# A nanobody against a helical DUF5667 domain

A tyrosine on a helix, with an arginine one turn away and aliphatic side chains beside it, marks this binding site. It belongs to a DUF5667 domain-containing protein from the Parcubacteria group, and the binder is a nanobody.

Target sequence: MGEEIPNEERMIEQSEVIELLRTRGIDDPEVKEFVLKWTTQQETLATEAGTARASITFNISRSELYLAVGDKDGALQALEDARVQAHQEGEIELYNQIMIKMDEVEEK

Starting nanobody: QVQLQESGGGSVQAGGSLKLSCAASGRTFSELVMGWFRQAPGQDREFVATISLLGFTSYADSVKGRFTISRDNAKNTGYLQMNSLKPEDTAVYYCAAGQGFMFRSASFYDYWGQGTQVTVSS

This is the structural model for those sequences.
């Protein structure tokens, strides 16, 4: 009984999505599809891992997409969510990295 | 393609609570990012909250800790629980839906409801 094997999609790198957002904009249908695909992959990875670290890392990644579309406030909110969770979970290295990133975003 | 209908608006005293609902029809709600926006008289429409397909959320600073966005995909319905309401929360609240990333700008959402009035008195 022959069924088509689902075509497995490669993992989209965040840098690819950010470059497309910056150069072609969100209204481009190809960019929209890349953003949808990347978002689905990242949310699925965070959910399947089921750890605080995965959720914190996803929120850091969300902040970069917000920055790519000029949403500084959205980026800071995502980083703040990540920072609060990192503090609550005792993720000290992530906490420090997030603080540095927030300072960088605020200086722009 | 998608119709959104808000409900649950009304008048409440400061410190009170309201729960807004957004019923979706015409397309599977579980495939959509959902958001709430609001517009007060004389002000620009502002972002309130958004929720992804898998339940990740983002909130405006002005409502974080007081408002909770949620969704029930089986009922094709989104919700906004509003607690500790303040007079500055008075606005028409709009439900919005879109595909992909949970952007916080109204321009990224494709589908909109008609709005429901929330009035918070001192």
């Amino acid at each position: 009984m022959g069924e088509e094997i689902p075509n497995e999609e490669r993992m989209i790198e965040q840098s690819e999505v950010i470059e497309l957002l910056r150069t072609r904009g969100i209204d481009d249908p190809e960019v929209k599809e890349f953003v949808l695909k990347w978002t689905t992959q990242q949310e699925t990875l965070a959910t399947e891992a089921g750890t605080a670290r995965a959720s914190i890392t996803f929120n850091i990644s969300r902040s970069e997409l917000y920055l790519a579309v000029g949403d500084k406030d959205g980026a800071l909110q995502a980083l703040e969510d990540a920072r609060v969770q990192a503090h609550q979970e005792g993720e000290i290295e992530l906490y420090n990295q997030i603080m540095i990133k927030m300072d960088e975003v605020e200086e722009k | 393609q998608v119709q959104l209908q808000e409900s649950g608006g009304g008048s409440v005293q400061a410190g009170g609570s309201l729960k807004l609902s957004c019923a979706a029809s015409g397309r599977t709600f579980s495939e959509l990012v959902m958001g709430w926006f609001r517009q007060a008289p004389g002000q620009d429409r502002e972002f309130v909250a958004t929720i992804s397909l898998l339940g990740f959320t983002s909130y405006a600073d002005s409502v974080k800790g007081r408002f909770t966005i949620s969704r029930d995909n089986a009922k094709n319905t989104g919700y906004l629980q509003m607690n500790s309401l303040k007079p500055e929360d008075t606005a028409v609240y709009y439900c919005a839906a879109g595909q992909g990333f949970m952007f916080r700008s109204a321009s990224f959402y494709d589908y909109w409801g008609q709005g429901t009035q929330v009035t918070v008195s001192s």

Numbering runs sequentially along each chain and follows no antibody scheme. Every structure and every effect on binding described here comes from computation, not experiment.

That tyrosine is the target's Y66. In the starting design, the binder's CDR3 loop lays F101, F103 and F108 across a largely hydrophobic surface that includes the target's I26, V35, W38, L65, Y66 and V69. In CDR2, S52, L54 and F56 gather around the target's E43, while framework residue K64 forms a salt bridge with its D81.

## 1. L54I

The L54I mutant seems, by prediction, to bind much less strongly than the starting design. The binder's L54 rests against the target's E43, whereas the mutant has no reliable modelled position on the target. Isoleucine is similar in size but branches closer to the backbone, so shape may matter here. The mutation is dropped.

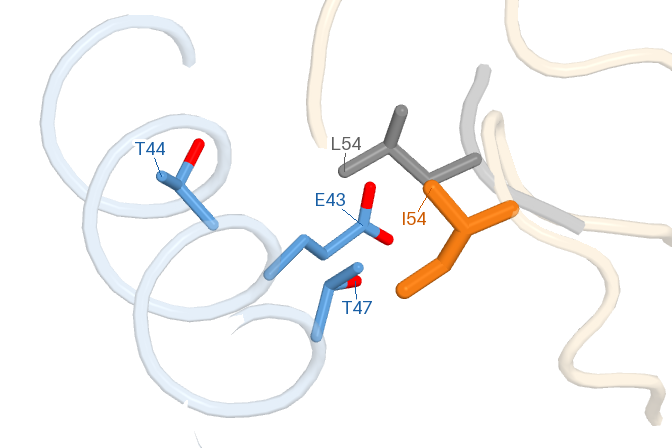
L54I near the target's E43, T44 and T47, with the old side chain gray, the new one orange and target residues blue. Only one of the repeated predictions is pictured each time, with dashes for its possible hydrogen bonds; the discussion ignores those that don't recur across predictions.

## 2. T57W and F101Y

In predicted binding, the T57W/F101Y mutant is severely impaired. The binder's T57 only grazes the target's R62 and D81, while F101 nestles among its W38, R62, L65 and Y66. The mutant's placement is uncertain. A bulky tryptophan could crowd the interface, or a tyrosine hydroxyl could be buried without a partner, but the two effects cannot be separated. Neither mutation is kept.

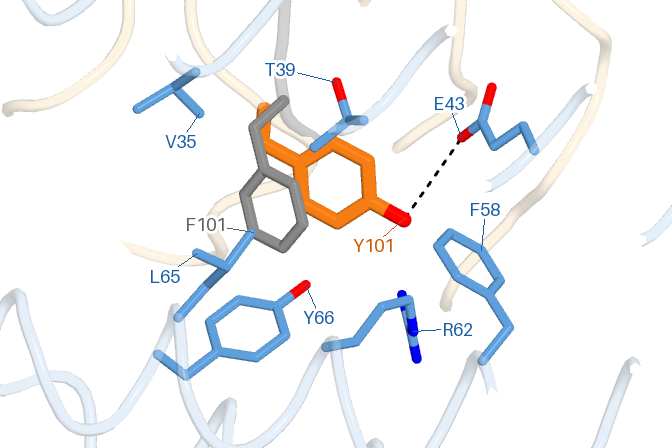
F101Y among target residues including V35, R62, L65 and Y66.

## 3. G100S

Following G100S, predicted binding is greatly reduced. The binder's G100 lies just within reach of the target's L36 and T39, and the serine mutant finds no convincing fit. There may be little room for a side chain, or CDR3 may need a backbone conformation that favors glycine. G100 stays.

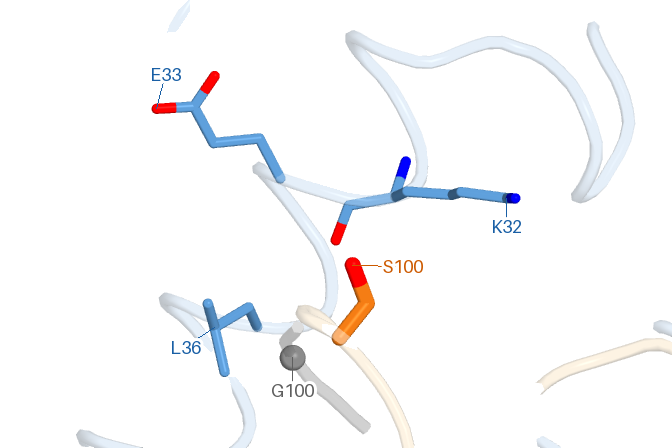
G100S beside the target's K32, E33 and L36.

## 4. L54F and R104K

Carrying L54F and R104K, the binder is expected to engage the target far less readily. Besides the contact of L54 with the target's E43, these mutations put at risk R104, which lies against the target's Y66 and G74 and hydrogen-bonds to its D73 backbone. Lysine keeps the charge but lacks arginine's flat guanidinium group. No dependable complex emerges to show which change matters, and both are discarded.

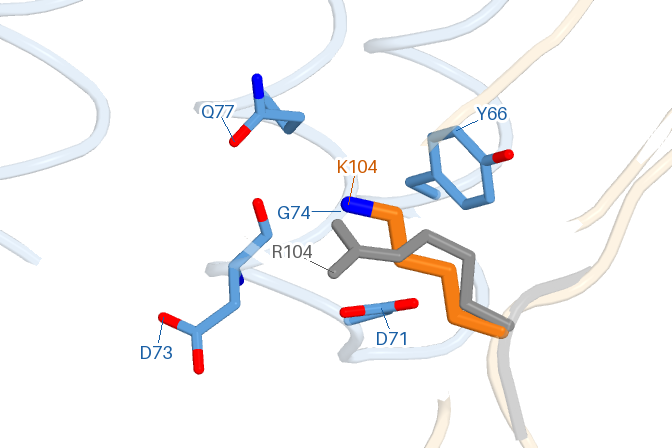
R104K, laid onto the earlier design's pose, near the target's Y66, D71, D73, G74 and Q77.

## 5. L54F

Once L54F alone is in the sequence, predicted affinity is much lower. The phenylalanine still meets the target's E43 and also reaches its T44 and T47, so the added contacts do not explain the loss. With isoleucine also faring poorly, this polar stretch of helix may accommodate leucine's particular shape best. L54 stays, and since L54F is so costly by itself, the previous mutant says little about R104K.

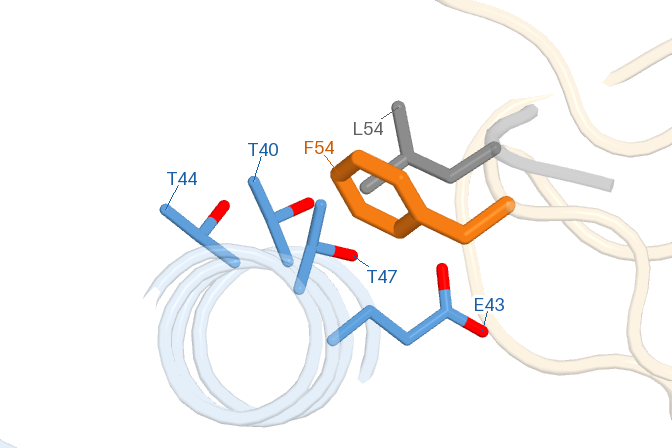
L54F beside the target's T40, E43, T44 and T47.

## 6. F103V

Introducing F103V sharply decreases the computed affinity. The binder's F103 covers the target's I26, V35 and V69, but the valine mutant cannot be placed with confidence. Valine is probably too short to span this hydrophobic patch. The starting sequence remains the best design so far.

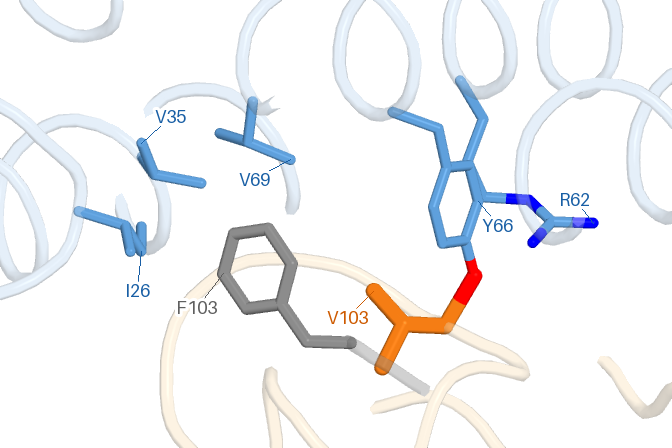
F103V among the target's I26, V35, R62, Y66 and V69.

## 7. S58N

The S58N mutant appears in the prediction to bind much more strongly than the best design so far. The binder's S58 only brushes the target's R62, Y66 and Q77. Asparagine sits against Y66 and Q77 and hydrogen-bonds to both, as well as to the target's G74 backbone. Next door, the backbone of the binder's T57 gains a hydrogen bond to R62.

An amide reaches farther than a serine hydroxyl and offers separate donor and acceptor groups, which plausibly suits this polar cluster. S58N is carried forward.

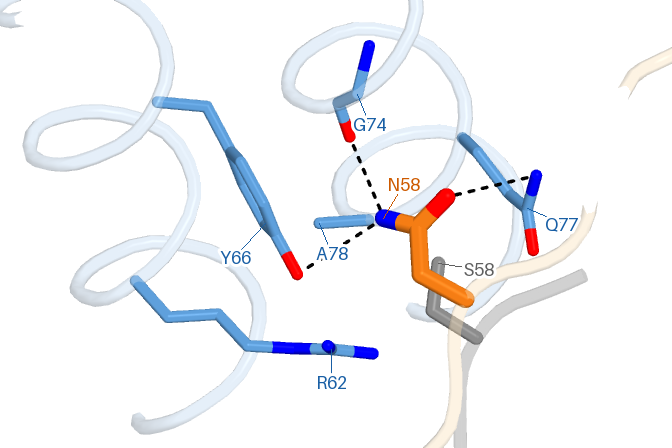
S58N among the target's R62, Y66, G74, Q77 and A78.

## 8. R104P

Predicted binding of the R104P mutant is badly impaired. In the best design so far, the binder's R104 lies along the target's Y66, D73 and G74, forms a salt bridge with its D71 and hydrogen-bonds to its D73 backbone. With proline, the modelled complex is unreliable. Losing a long, positive side chain at an acidic patch is a likely cause, and proline may also distort the loop. R104 is retained.

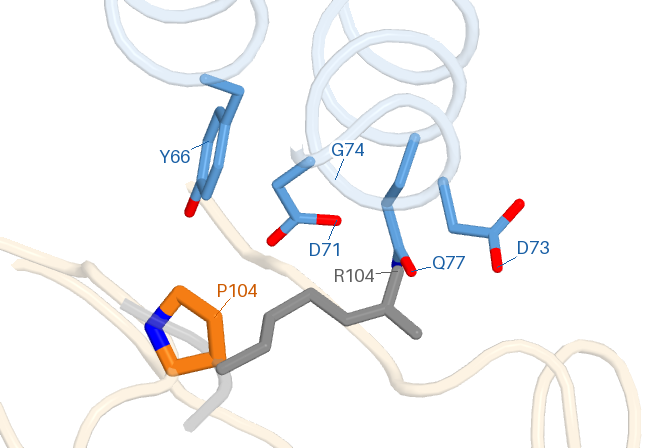
R104P near the target's Y66, D71, D73, G74 and Q77.

## 9. S52Y and Y59N

After S52Y and Y59N, computed binding falls steeply. The binder's S52 hydrogen-bonds to the target's E43, and the backbone of its Y59 to the target's Q77. No clear binding arrangement survives. Tyrosine may be too large at position 52, or removing the ring at 59 may unsettle CDR2. Both mutations are left behind.

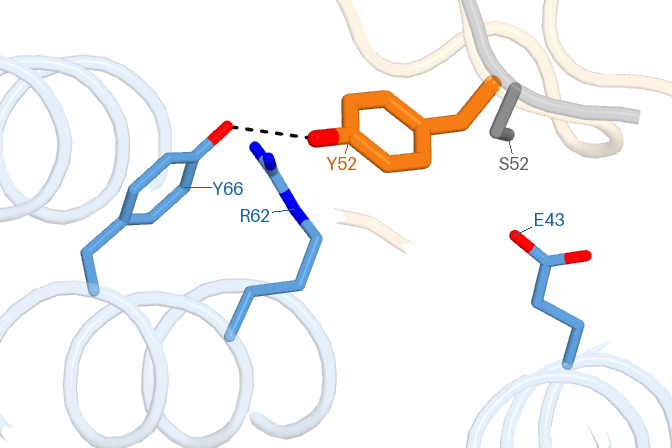
S52Y near the target's E43, R62 and Y66.

## 10. M102P and F108Y

With M102P and F108Y, the binder is predicted to engage the target more readily. Proline gives up methionine's contact with the target's R62 but preserves the backbone hydrogen bond to its Y66, and may stiffen CDR3. Y108 keeps the phenylalanine's contact with the target's I26, and now also leans on its K32 and accepts a backbone hydrogen bond from it.

CDR2 shifts too. The binder's S52 and L54 lose hydrogen bonds to the target's E43, and F56 leaves that residue for the target's R62, Y66 and A78. Neither mutation can be credited alone, and both enter the best design so far.

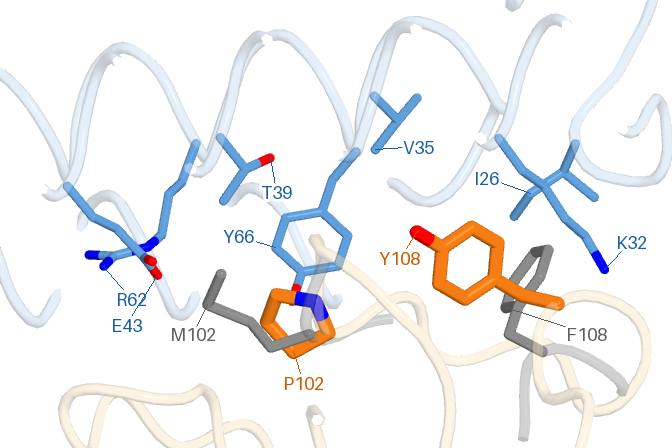
F108Y and M102P with target residues including I26, K32, R62 and Y66.

## 11. D110Y

Once D110Y is present, expected affinity is far lower. The binder's D110 forms a salt bridge with the target's K32. Tyrosine touches that lysine and hydrogen-bonds to it, but carries no charge. The binder's Y108 also loses its backbone bond to K32, and F56 slides from the target's Y66 and A78 to the target's F58 and N59. The charge pair appears to help hold the binder in position, and D110 stays.

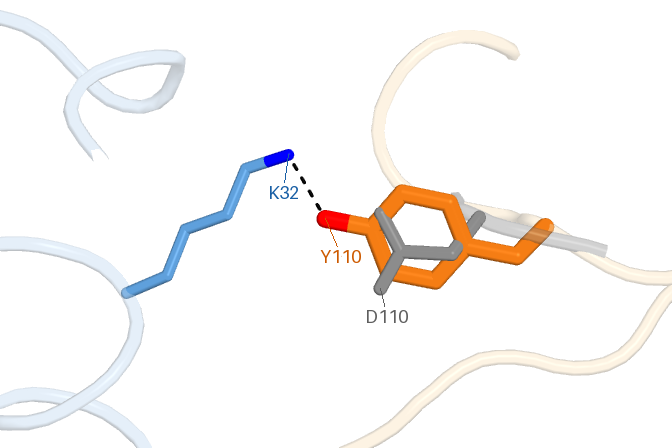
D110Y beside the target's K32.

## 12. T57Y and F103M

Introducing T57Y and F103M greatly decreases predicted affinity. The binder's T57 makes only glancing contact with the target's Q77 and D81, whereas F103 is now surrounded by its L21, I26, V35, L65, Y66 and V69. How the mutant would sit is unresolved. Added bulk at 57 or loss of the ring at 103 could be responsible, and neither change is adopted.

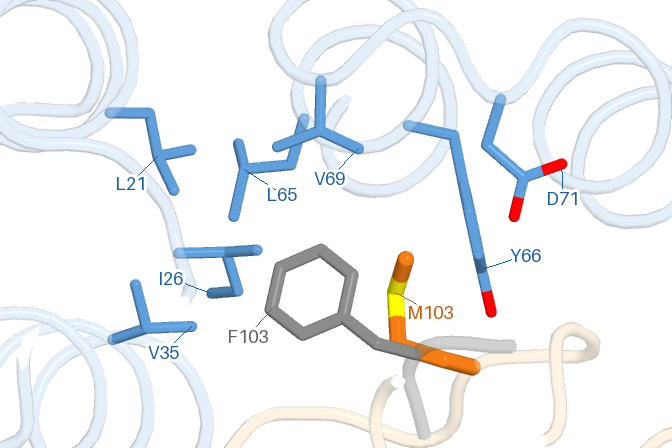
F103M among target residues including L21, I26, V35, L65, Y66 and V69.

## 13. S107T

The S107T mutant seems, in the computation, to bind about as strongly as the best design so far. Threonine preserves serine's hydrogen bond to the target's D27, while the binder's F101 loses a contact with the target's V35. The extra methyl group appears to add little, so S107 remains.

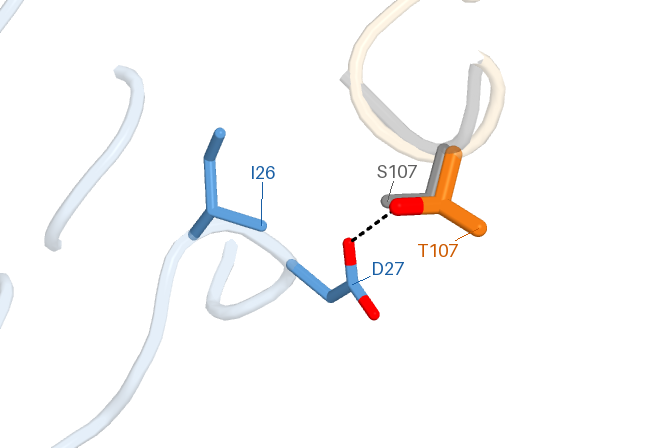
S107T beside the target's I26 and D27.

## 14. S52N and F103M

In modelled binding, the S52N/F103M mutant is heavily impaired. Asparagine at 52, like the serine at this stage, only skims the target. Methionine at 103 keeps the target's I26 and V69 but loses its L21, V35, L65 and Y66. The binder's F56 also leaves Y66 and A78, and Y108 loses its backbone bond to the target's K32.

Poorer filling of the hydrophobic pocket would fit the valine mutant and both methionine mutants, although F103M is never tested alone. Both mutations are dropped.

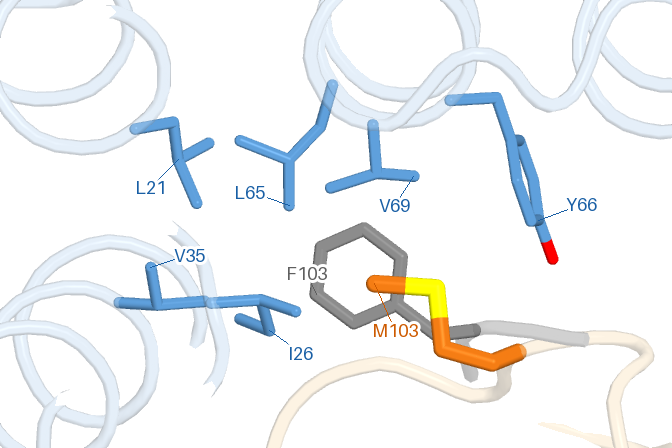
F103M within the pocket formed by the target's L21, I26, V35, L65, Y66 and V69.

## 15. G98V

Following G98V, predicted binding is enhanced. Neither glycine nor valine at this CDR3 position makes lasting contact with the target, so contacts do not explain the gain. Valine may restrict the base of the loop and favor its bound shape. G98V joins the best design so far.

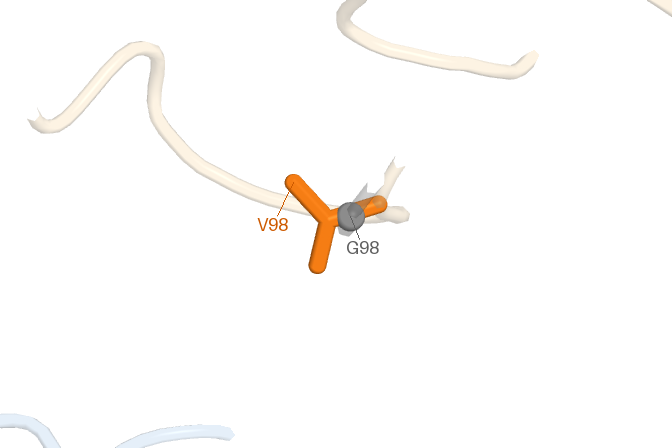
G98V, with no target residue close enough to be drawn.

## 16. R104K and S107A

Bearing R104K and S107A, the binder is expected to engage the target less readily. Lysine keeps the salt bridge to the target's D71 but loses arginine's contacts with its Y66, D73 and G74. Alanine cannot hydrogen-bond to the target's D27. The binder's F56 also leaves Y66 and A78, and its N58 loses the bond to the G74 backbone. Either mutation could account for the decline, and neither is kept.

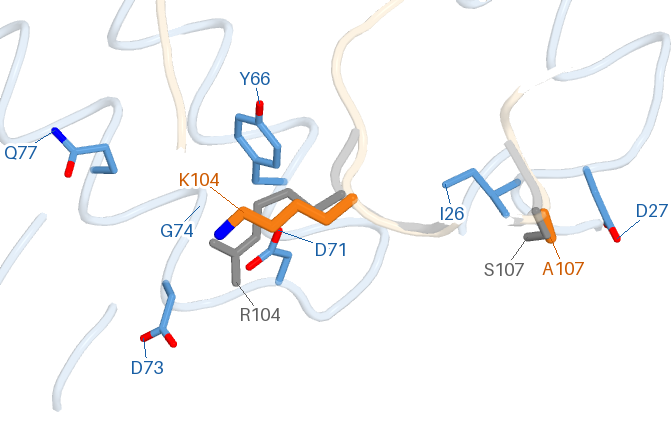
R104K and S107A with target residues including D27, Y66, D71, D73 and G74.

## What the target wants from a binder

The best design overall combines S58N, G98V, M102P and F108Y. It is predicted to bind far better than the start, with a confidently modelled interface.

Final nanobody: QVQLQESGGGSVQAGGSLKLSCAASGRTFSELVMGWFRQAPGQDREFVATISLLGFTNYADSVKGRFTISRDNAKNTGYLQMNSLKPEDTAVYYCAAVQGFPFRSASYYDYWGQGTQVTVSS

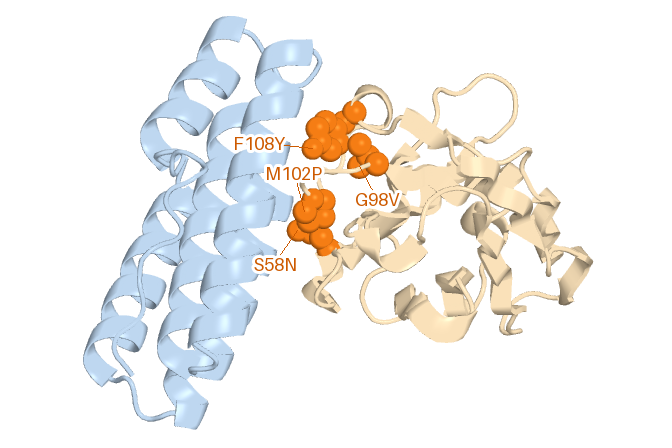
The whole final complex, with the target pale blue, the binder pale orange and side chains that differ from the start as orange spheres.

The predictions favor a binder that surrounds the target's Y66. On the hydrophobic side, they favor phenylalanine at 101 against the target's W38, R62 and L65, and at 103 in the pocket lined by its L21, I26, V35 and V69. On the polar side, the binder's N58 supplies an amide for the target's Y66, G74 and Q77, with F56 packed nearby.

Around this core, the favored partners are arginine at 104 for the target's D71, aspartate at 110 for its K32, and a small hydroxyl side chain at 107 for its D27. The framework's K64 pairs with the target's E80. Within CDR3, the predictions support valine at 98, glycine at 100, and proline at 102 together with tyrosine at 108.

They disfavor shrinking F103, removing the charge at 104 or 110, and swapping L54 for isoleucine or phenylalanine. Large aromatics at 52 or 57 also warrant caution, though they appear only alongside other mutations.